A nanobody against a YbgC/FadM family acyl-CoA thioesterase

The site on this YbgC/FadM family acyl-CoA thioesterase, from an unclassified member of the Campylobacteraceae, posed a problem of mixed chemistry. Its strands and adjoining loops set acidic and basic side chains among nonpolar ones, so a binder had to cover hydrophobic surface without leaving buried charges unpaired.

Target sequence: MKIRVYYKDTDCGGIVYHARYLDFCEMARSELFFSRGKSPTRDGCHFAIKKIEADYIAPAKLGEMLEVRTQPAQIKHTSFSLHHEIYRDEKLLFAMDIVLVNLCQDGRPHAIHEEDRAFFKQLMA

Starting nanobody (VHH, 114 residues): QVQLVESGGGLVQVGGSLRLSCVVSGSDFSRWVIGWYRQAPGKRREMVADISSKGYPRYAGSVKGRFTISRDNAKKTSYLQMNNVKPEDTGVYYCRLIGPDVYWGQGTQVTVSS

Predicted structure:
Amino acid sequence: MKIRVYYKDTDCGGIVYHARYLDFCEMARSELFFSRGKSPTRDGCHFAIKKIEADYIAPAKLGEMLEVRTQPAQIKHTSFSLHHEIYRDEKLLFAMDIVLVNLCQDGRPHAIHEEDRAFFKQLMA
Amino acid sequence: QVQLVESGGGLVQVGGSLRLSCVVSGSDFSRWVIGWYRQAPGKRREMVADISSKGYPRYAGSVKGRFTISRDNAKKTSYLQMNNVKPEDTGVYYCRLIGPDVYWGQGTQVTVSS
């Protein structure tokens, strides 16, 4: 997924604000569903972040074109993990590992629906 | 100074196997992406495989199921296991280190013979 850096993404020092990298990754992982006519929500459930581990390698600046790569890593009973990387001109700027949990209306983790499990397995193949 | 040294190239028969190695020095290898690219005569250099710092591989469609990329962060080395090789696998294989800067190795020749 390609994203341009705009003024709203930068801090007063002219570089991308650290939280914006997380938003870029969220847009990319949601686009895995939307670009395929699917939804990341199902039957009152959604995938909530449980854990983030991020590495800020080099800064991005106003006007730069970024590429976000999203790679499913592991799928468990109620959770799955993703690896995100952000590039500028094939140079690595940011890497992140996240764990997401299928969270439903009762505020508790539930088993990932078989349709979503099959979808993630296809992305992993 | 960052250096990438490929080895393990050579002549291999169709259907055979070959293992390439890329040793990296002078960098924080464990944080970076490392990949293998190849170039046949008269063709563009193309991605074969890469592997993230956490060990998540990606493959070109033409090699998926036949080639396996791996990395050993302790030895600062990436491996490309080439199985069931085909004539179209012939070319110069380059390793590539991708971090805040990008570095290339000098390449190793792989020749698939019938």

All structures and outcomes here were computed predictions, and none was confirmed by experiment. Residues are numbered sequentially along each chain, not by an antibody scheme.

In the starting model, the binder's CDR1 met target Asp55 and Ile57, its CDR2 reached across the strands from Glu53 to Gln71, and its CDR3 lay along the stretch from Tyr87 to Leu92. This design was the first running best.

Lysine in place of Arg31, in CDR1, ranked worse. The arginine had formed a salt bridge with target Asp55, whereas lysine only grazed Asp55, Ile57 and Leu92. Binder Trp32 also lost its packing against target Ile57, and binder Lys54 its salt bridge with Asp97. New contacts, including a salt bridge from binder Asp101 to target Lys91, apparently did not compensate.

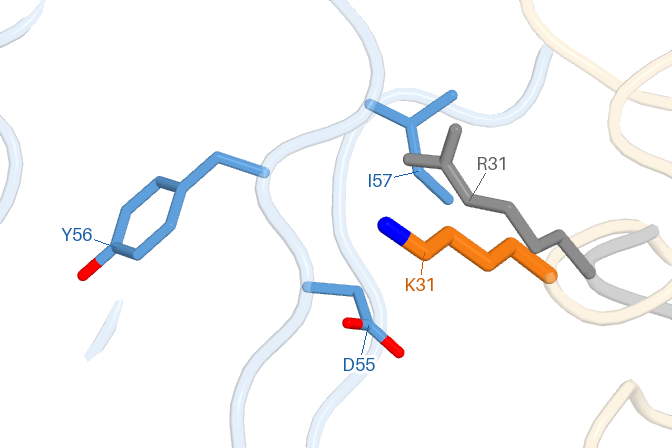
Lysine (orange) in place of Arg31 (gray), with target Asp55, Tyr56 and Ile57 in blue. Each close-up shows one of several predicted models, with close polar atoms joined by dashes; some don't hold up in repeat predictions, and the text doesn't count them.

With aspartate in place of Arg58, in CDR2, the modelled interaction became far weaker. Arg58 had rested against target Arg69 and Gln71 and formed a salt bridge with Glu85. The variant could not be placed reliably on the target. Although the mutation removed a positive charge near Arg69, setting an acid beside Glu85 may have cost more.

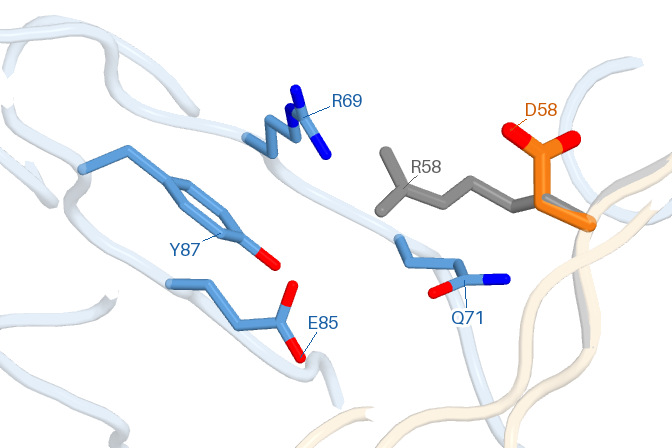
Aspartate in place of Arg58, overlaid on the earlier pose, with target Arg69, Gln71 and Glu85.

A CDR2 variant with glycine in place of Ser52, leucine in place of Tyr56 and asparagine in place of Arg58 ranked far worse. Ser52 had touched target His83, Tyr56 had covered Ala73 and His83, and Arg58 had paired with Glu85. No dependable binding geometry emerged, and the loss could not be assigned to any one mutation.

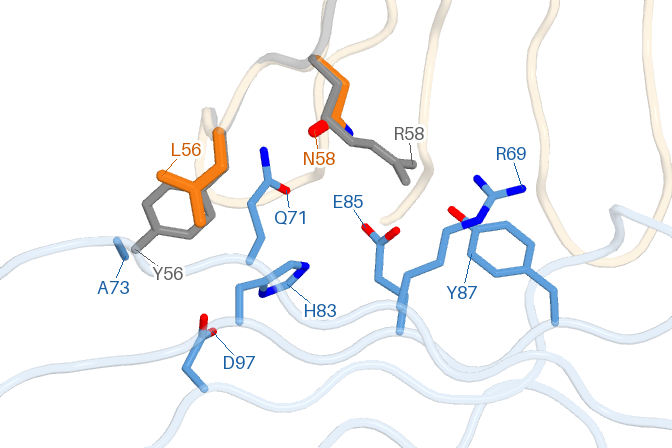
Asparagine in place of Arg58 and leucine in place of Tyr56, overlaid on the earlier pose, with target Arg69, Ala73, His83 and Glu85.

Leucine in place of Val33, in CDR1, greatly weakened the modelled interaction. Valine had sat just within reach of target Glu85, Tyr87 and Leu92, and with leucine the binder's position became uncertain. Those light contacts may have left no room for a longer side chain.

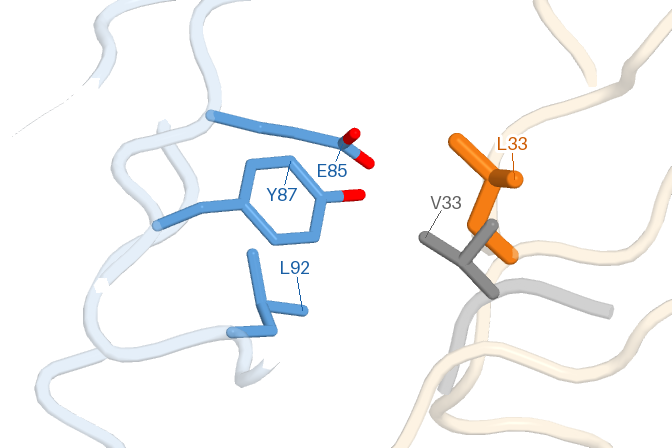
Leucine in place of Val33, with target Glu85, Tyr87 and Leu92.

In CDR3, leucine in place of Ile98 ranked far worse. Isoleucine had packed against target Tyr87, while the variant found no clear placement. The two residues are isomers, so the position of the branch, and its influence on the loop backbone, probably mattered more than hydrophobicity.

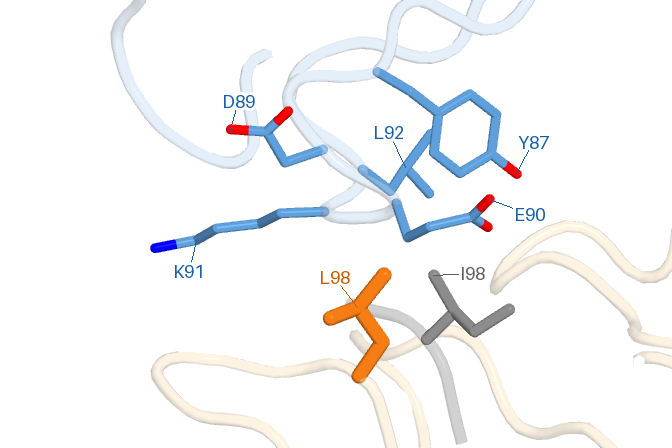
Leucine in place of Ile98, with target Tyr87, Lys91 and Leu92.

Combining glycine in place of Trp32, alanine in place of Pro100 and isoleucine in place of Val102 made the modelled interaction much weaker. Trp32 in CDR1 and Pro100 in CDR3 had both leaned on target Ile57, and Val102 on Lys91. The resulting complex was too uncertain to interpret. Trimming and loosening two loops at once was a plausible cause.

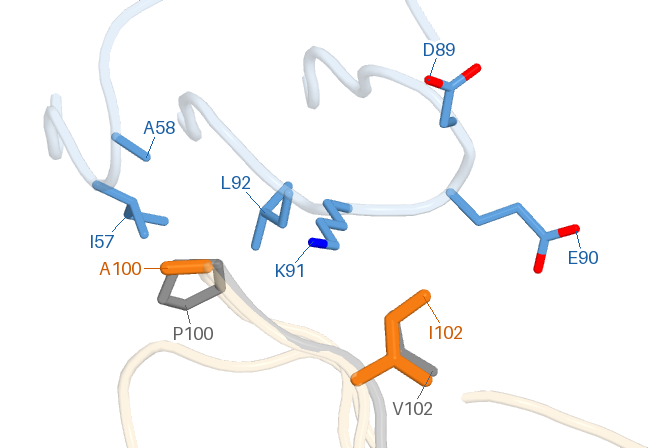
Alanine in place of Pro100 and isoleucine in place of Val102, with target Ile57, Ala58 and Lys91.

The variant carrying leucine in place of Trp32, alanine in place of Pro57 and alanine in place of Pro100 ranked worse. At binder positions 32 and 100, packing against target Ile57 dwindled to a light touch, and position 57 in CDR2 lost its backbone hydrogen bond to target Gln71. Any of these losses could have contributed.

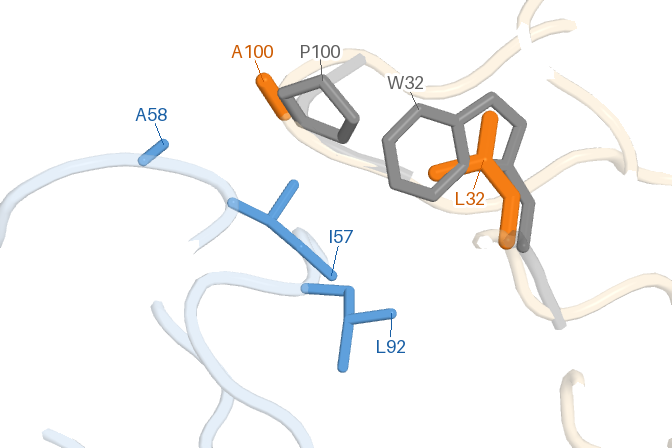
Alanine in place of Pro100 and leucine in place of Trp32, with target Ile57, Ala58 and Leu92.

Tyrosine in place of Lys54, in CDR2, ranked far worse. Lysine had formed salt bridges with target Glu53 and Asp97. Tyrosine instead hydrogen-bonded to Asp55 and packed against it, Ile57, His83, Leu92 and Ala95. The binder shifted, gaining hydrogen bonds to target Glu85 and Glu90 but losing, among other contacts, the salt bridge from its Arg31 to Asp55. Broad packing seemed a poor substitute for a positive charge at this acidic patch.

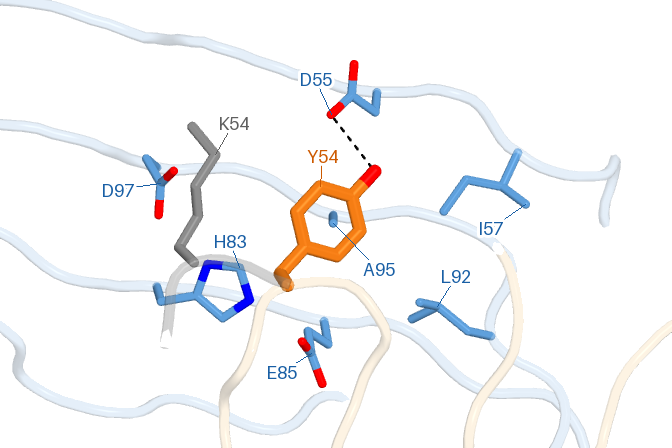
Tyrosine in place of Lys54, with target Asp55, Ile57, His83, Leu92, Ala95 and Asp97.

Methionine in place of Ile34 left the ranking essentially unchanged. Neither residue made steady contact with the target from this CDR1 position, which probably explained the indifference. The starting design remained the running best.

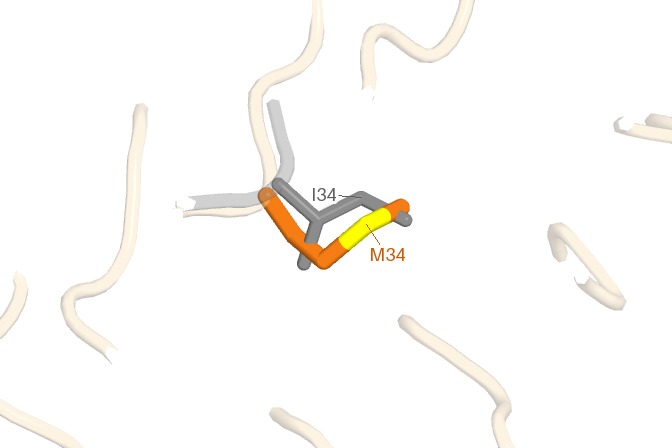
Methionine in place of Ile34, with no target residue near enough to be drawn.

The modelled interaction grew far weaker with threonine in place of Val33, arginine in place of Tyr56 and threonine in place of Pro100. The original residues had respectively brushed target Glu85, Tyr87 and Leu92, covered Ala73 and His83, and packed against Ile57. The variant had no reliable pose. Added polarity at partly nonpolar contacts may have been responsible, but the mutations could not be separated.

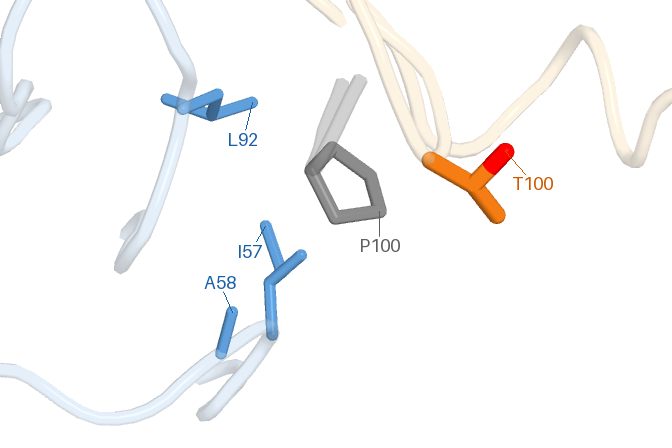
Threonine in place of Pro100, overlaid on the earlier pose, with target Ile57, Ala58 and Leu92.

Tyrosine in place of Ser52, in CDR2, ranked better. Serine had packed only against target His83, while the ring kept that contact and reached Ala95. Nearby, binder Tyr56 gained packing and a hydrogen bond with target Asp97. The larger side chain appeared to fill unused space over the strands, and this variant became the running best.

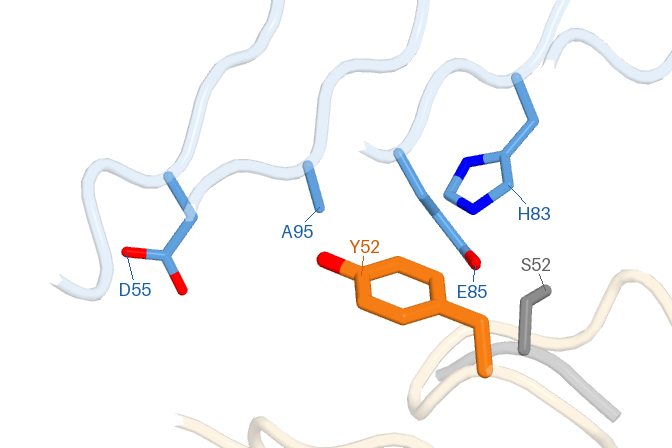
Tyrosine in place of Ser52, with target Asp55, His83, Glu85 and Ala95.

On that background, lysine in place of Arg31, arginine in place of Lys54 and alanine in place of Pro100 together strengthened the modelled interaction. Lys54 had by then paired only with target Glu53. Arg54 formed salt bridges with Glu53, Asp55 and Asp97 and hydrogen-bonded to the Glu53 backbone, as suits a broad guanidinium group with several donors. Binder position 31 traded its salt bridge for packing against target Asp55 and Ile57, and binder Tyr52 gained a hydrogen bond to Asp55 and contact with Leu92. Ala100 only skimmed the target, while binder Trp32 and Ile98 lost their packing against Ile57 and Tyr87.

The arginine network was a plausible source of the gain, especially as Lys31 alone had earlier ranked worse, but no variant isolated it. All three mutations joined Tyr52 in the running best.

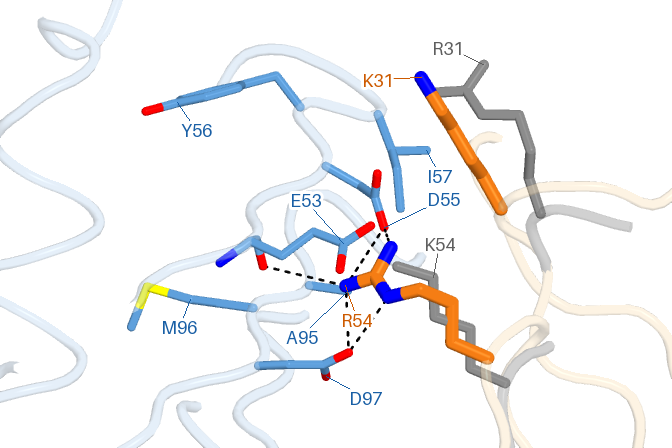
Arginine in place of Lys54 and lysine in place of Arg31, with target Glu53, Asp55, Ile57 and Asp97.

Leucine in place of Lys31 ranked worse. Lysine had lain against target Asp55 and Ile57, whereas leucine held no steady contact. This CDR1 position seemed to benefit from a long, positively charged side chain beside the acid.

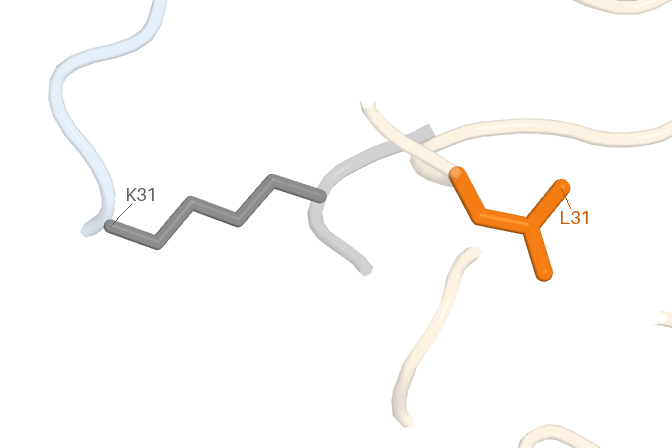
Leucine in place of Lys31, with the earlier binder overlaid on the new pose and no target residue near enough to be drawn.

Isoleucine in place of Pro57 sharply weakened the modelled interaction. The proline's backbone had hydrogen-bonded to target Gln71, and the variant could not be positioned with confidence. Proline's ring may have held CDR2 in the shape that presented this bond.

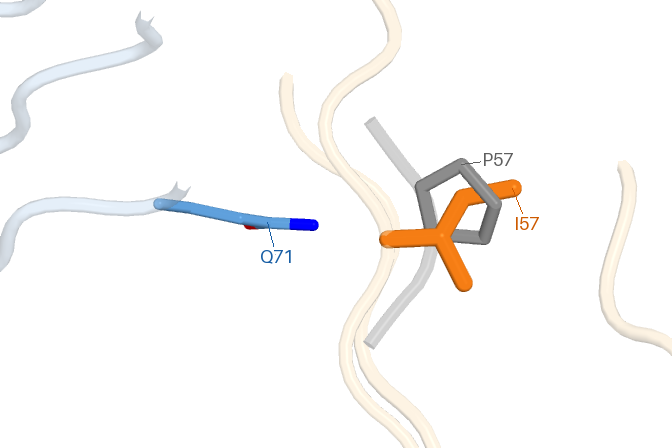
Isoleucine in place of Pro57, overlaid on the earlier pose, with target Gln71.

With aspartate in place of Arg96, in CDR3, the design ranked far worse. Arginine had packed against target Glu90 and formed a salt bridge with it. No trustworthy pose remained, consistent with an attractive pair being turned into two repelling acids.

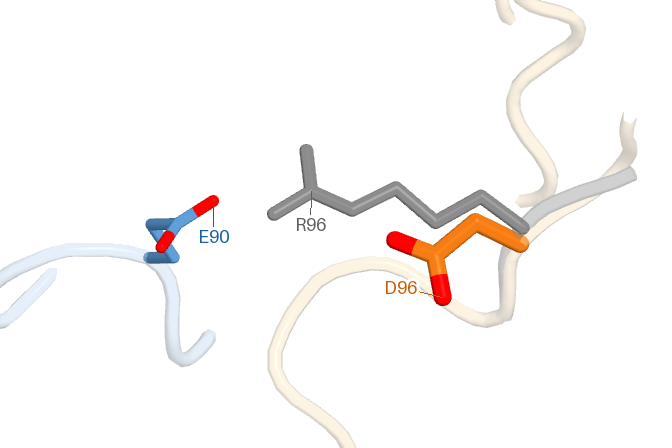
Aspartate in place of Arg96, overlaid on the earlier pose, with target Glu90.

Aspartate in place of Trp32, in CDR1, made the modelled interaction stronger. The tryptophan no longer had a steady target contact, and aspartate came only into glancing contact with target Leu92, so the contacts did not explain the gain. The mutation was carried into the running best.

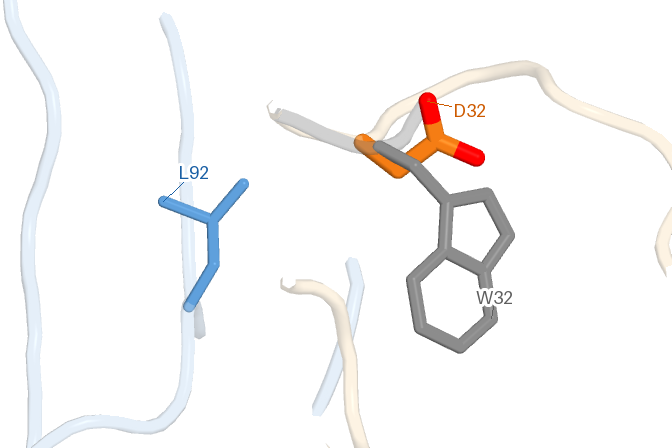
Aspartate in place of Trp32, with target Leu92.

Alanine in place of Pro57 ranked far worse. Where proline had supported the backbone hydrogen bond to target Gln71, alanine left the binding geometry unresolved. A small replacement had now fared poorly as well as a bulky one, which pointed to backbone restraint more than size.

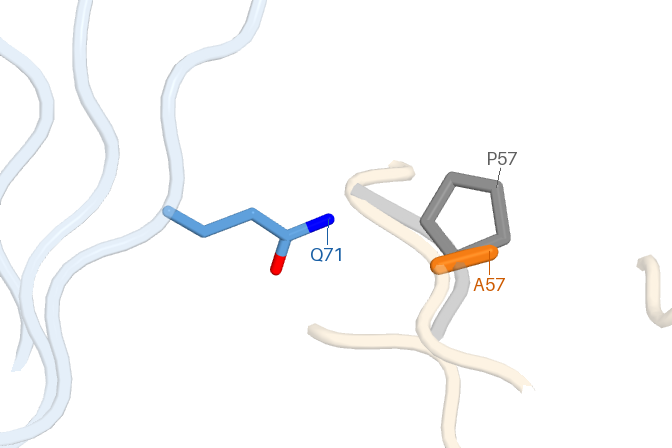
Alanine in place of Pro57, overlaid on the earlier pose, with target Gln71.

Tryptophan in place of Ala100, in CDR3, gave a far weaker modelled interaction. Alanine had lightly touched target Ile57, Ala58, Lys91 and Leu92. Tryptophan packed against Ile57, Ala58 and Pro59, and binder Ile98 gained contact with target Lys91. These added contacts did not account for the loss.

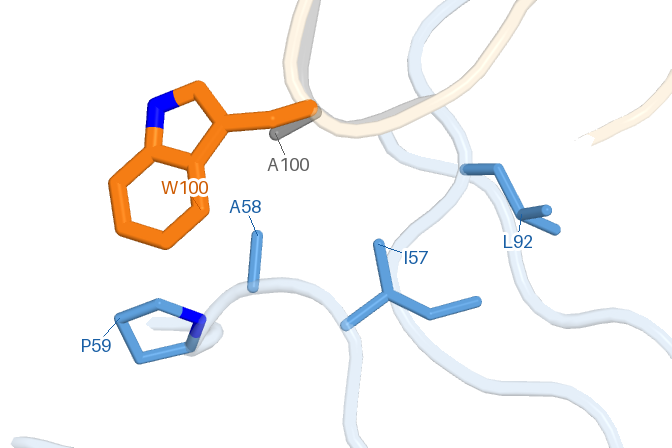
Tryptophan in place of Ala100, with target Ile57, Ala58, Pro59 and Leu92.

The best design overall carried Lys31, Asp32, Tyr52, Arg54 and Ala100. It ranked far better than the start, and its interface was predicted with confidence.

Final sequence: QVQLVESGGGLVQVGGSLRLSCVVSGSDFSKDVIGWYRQAPGKRREMVADIYSRGYPRYAGSVKGRFTISRDNAKKTSYLQMNNVKPEDTGVYYCRLIGADVYWGQGTQVTVSS

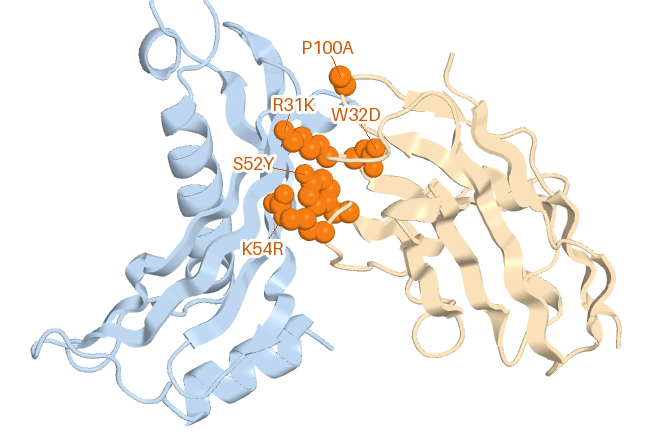
The final complex, with the target pale blue, the binder pale orange and the side chains that differ from the start as orange spheres.

The predictions favored an interface carried largely by CDR2. Binder position 54 called for a positive charge, with arginine reaching target Glu53, Asp55 and Asp97 in the best design. Tyrosine at 52 covered target His83, Leu92 and Ala95, and tyrosine at 56 covered Ala73 and His83, each also hydrogen-bonding to an acid. Proline at 57 and arginine at 58 met target Gln71, although the latter's salt bridge with Glu85 was absent from the final model. In CDR3, Arg96 paired with target Glu90, Gly99 bonded backbone to backbone with Leu92, and Val102 rested on Lys91. In the final setting, the models preferred lysine to leucine at binder position 31, aspartate to tryptophan at 32, and alanine to tryptophan at 100. They disfavored acids at 58 and 96, tyrosine at 54, the loss of Pro57, and even a seemingly mild change to leucine at 33 or 98.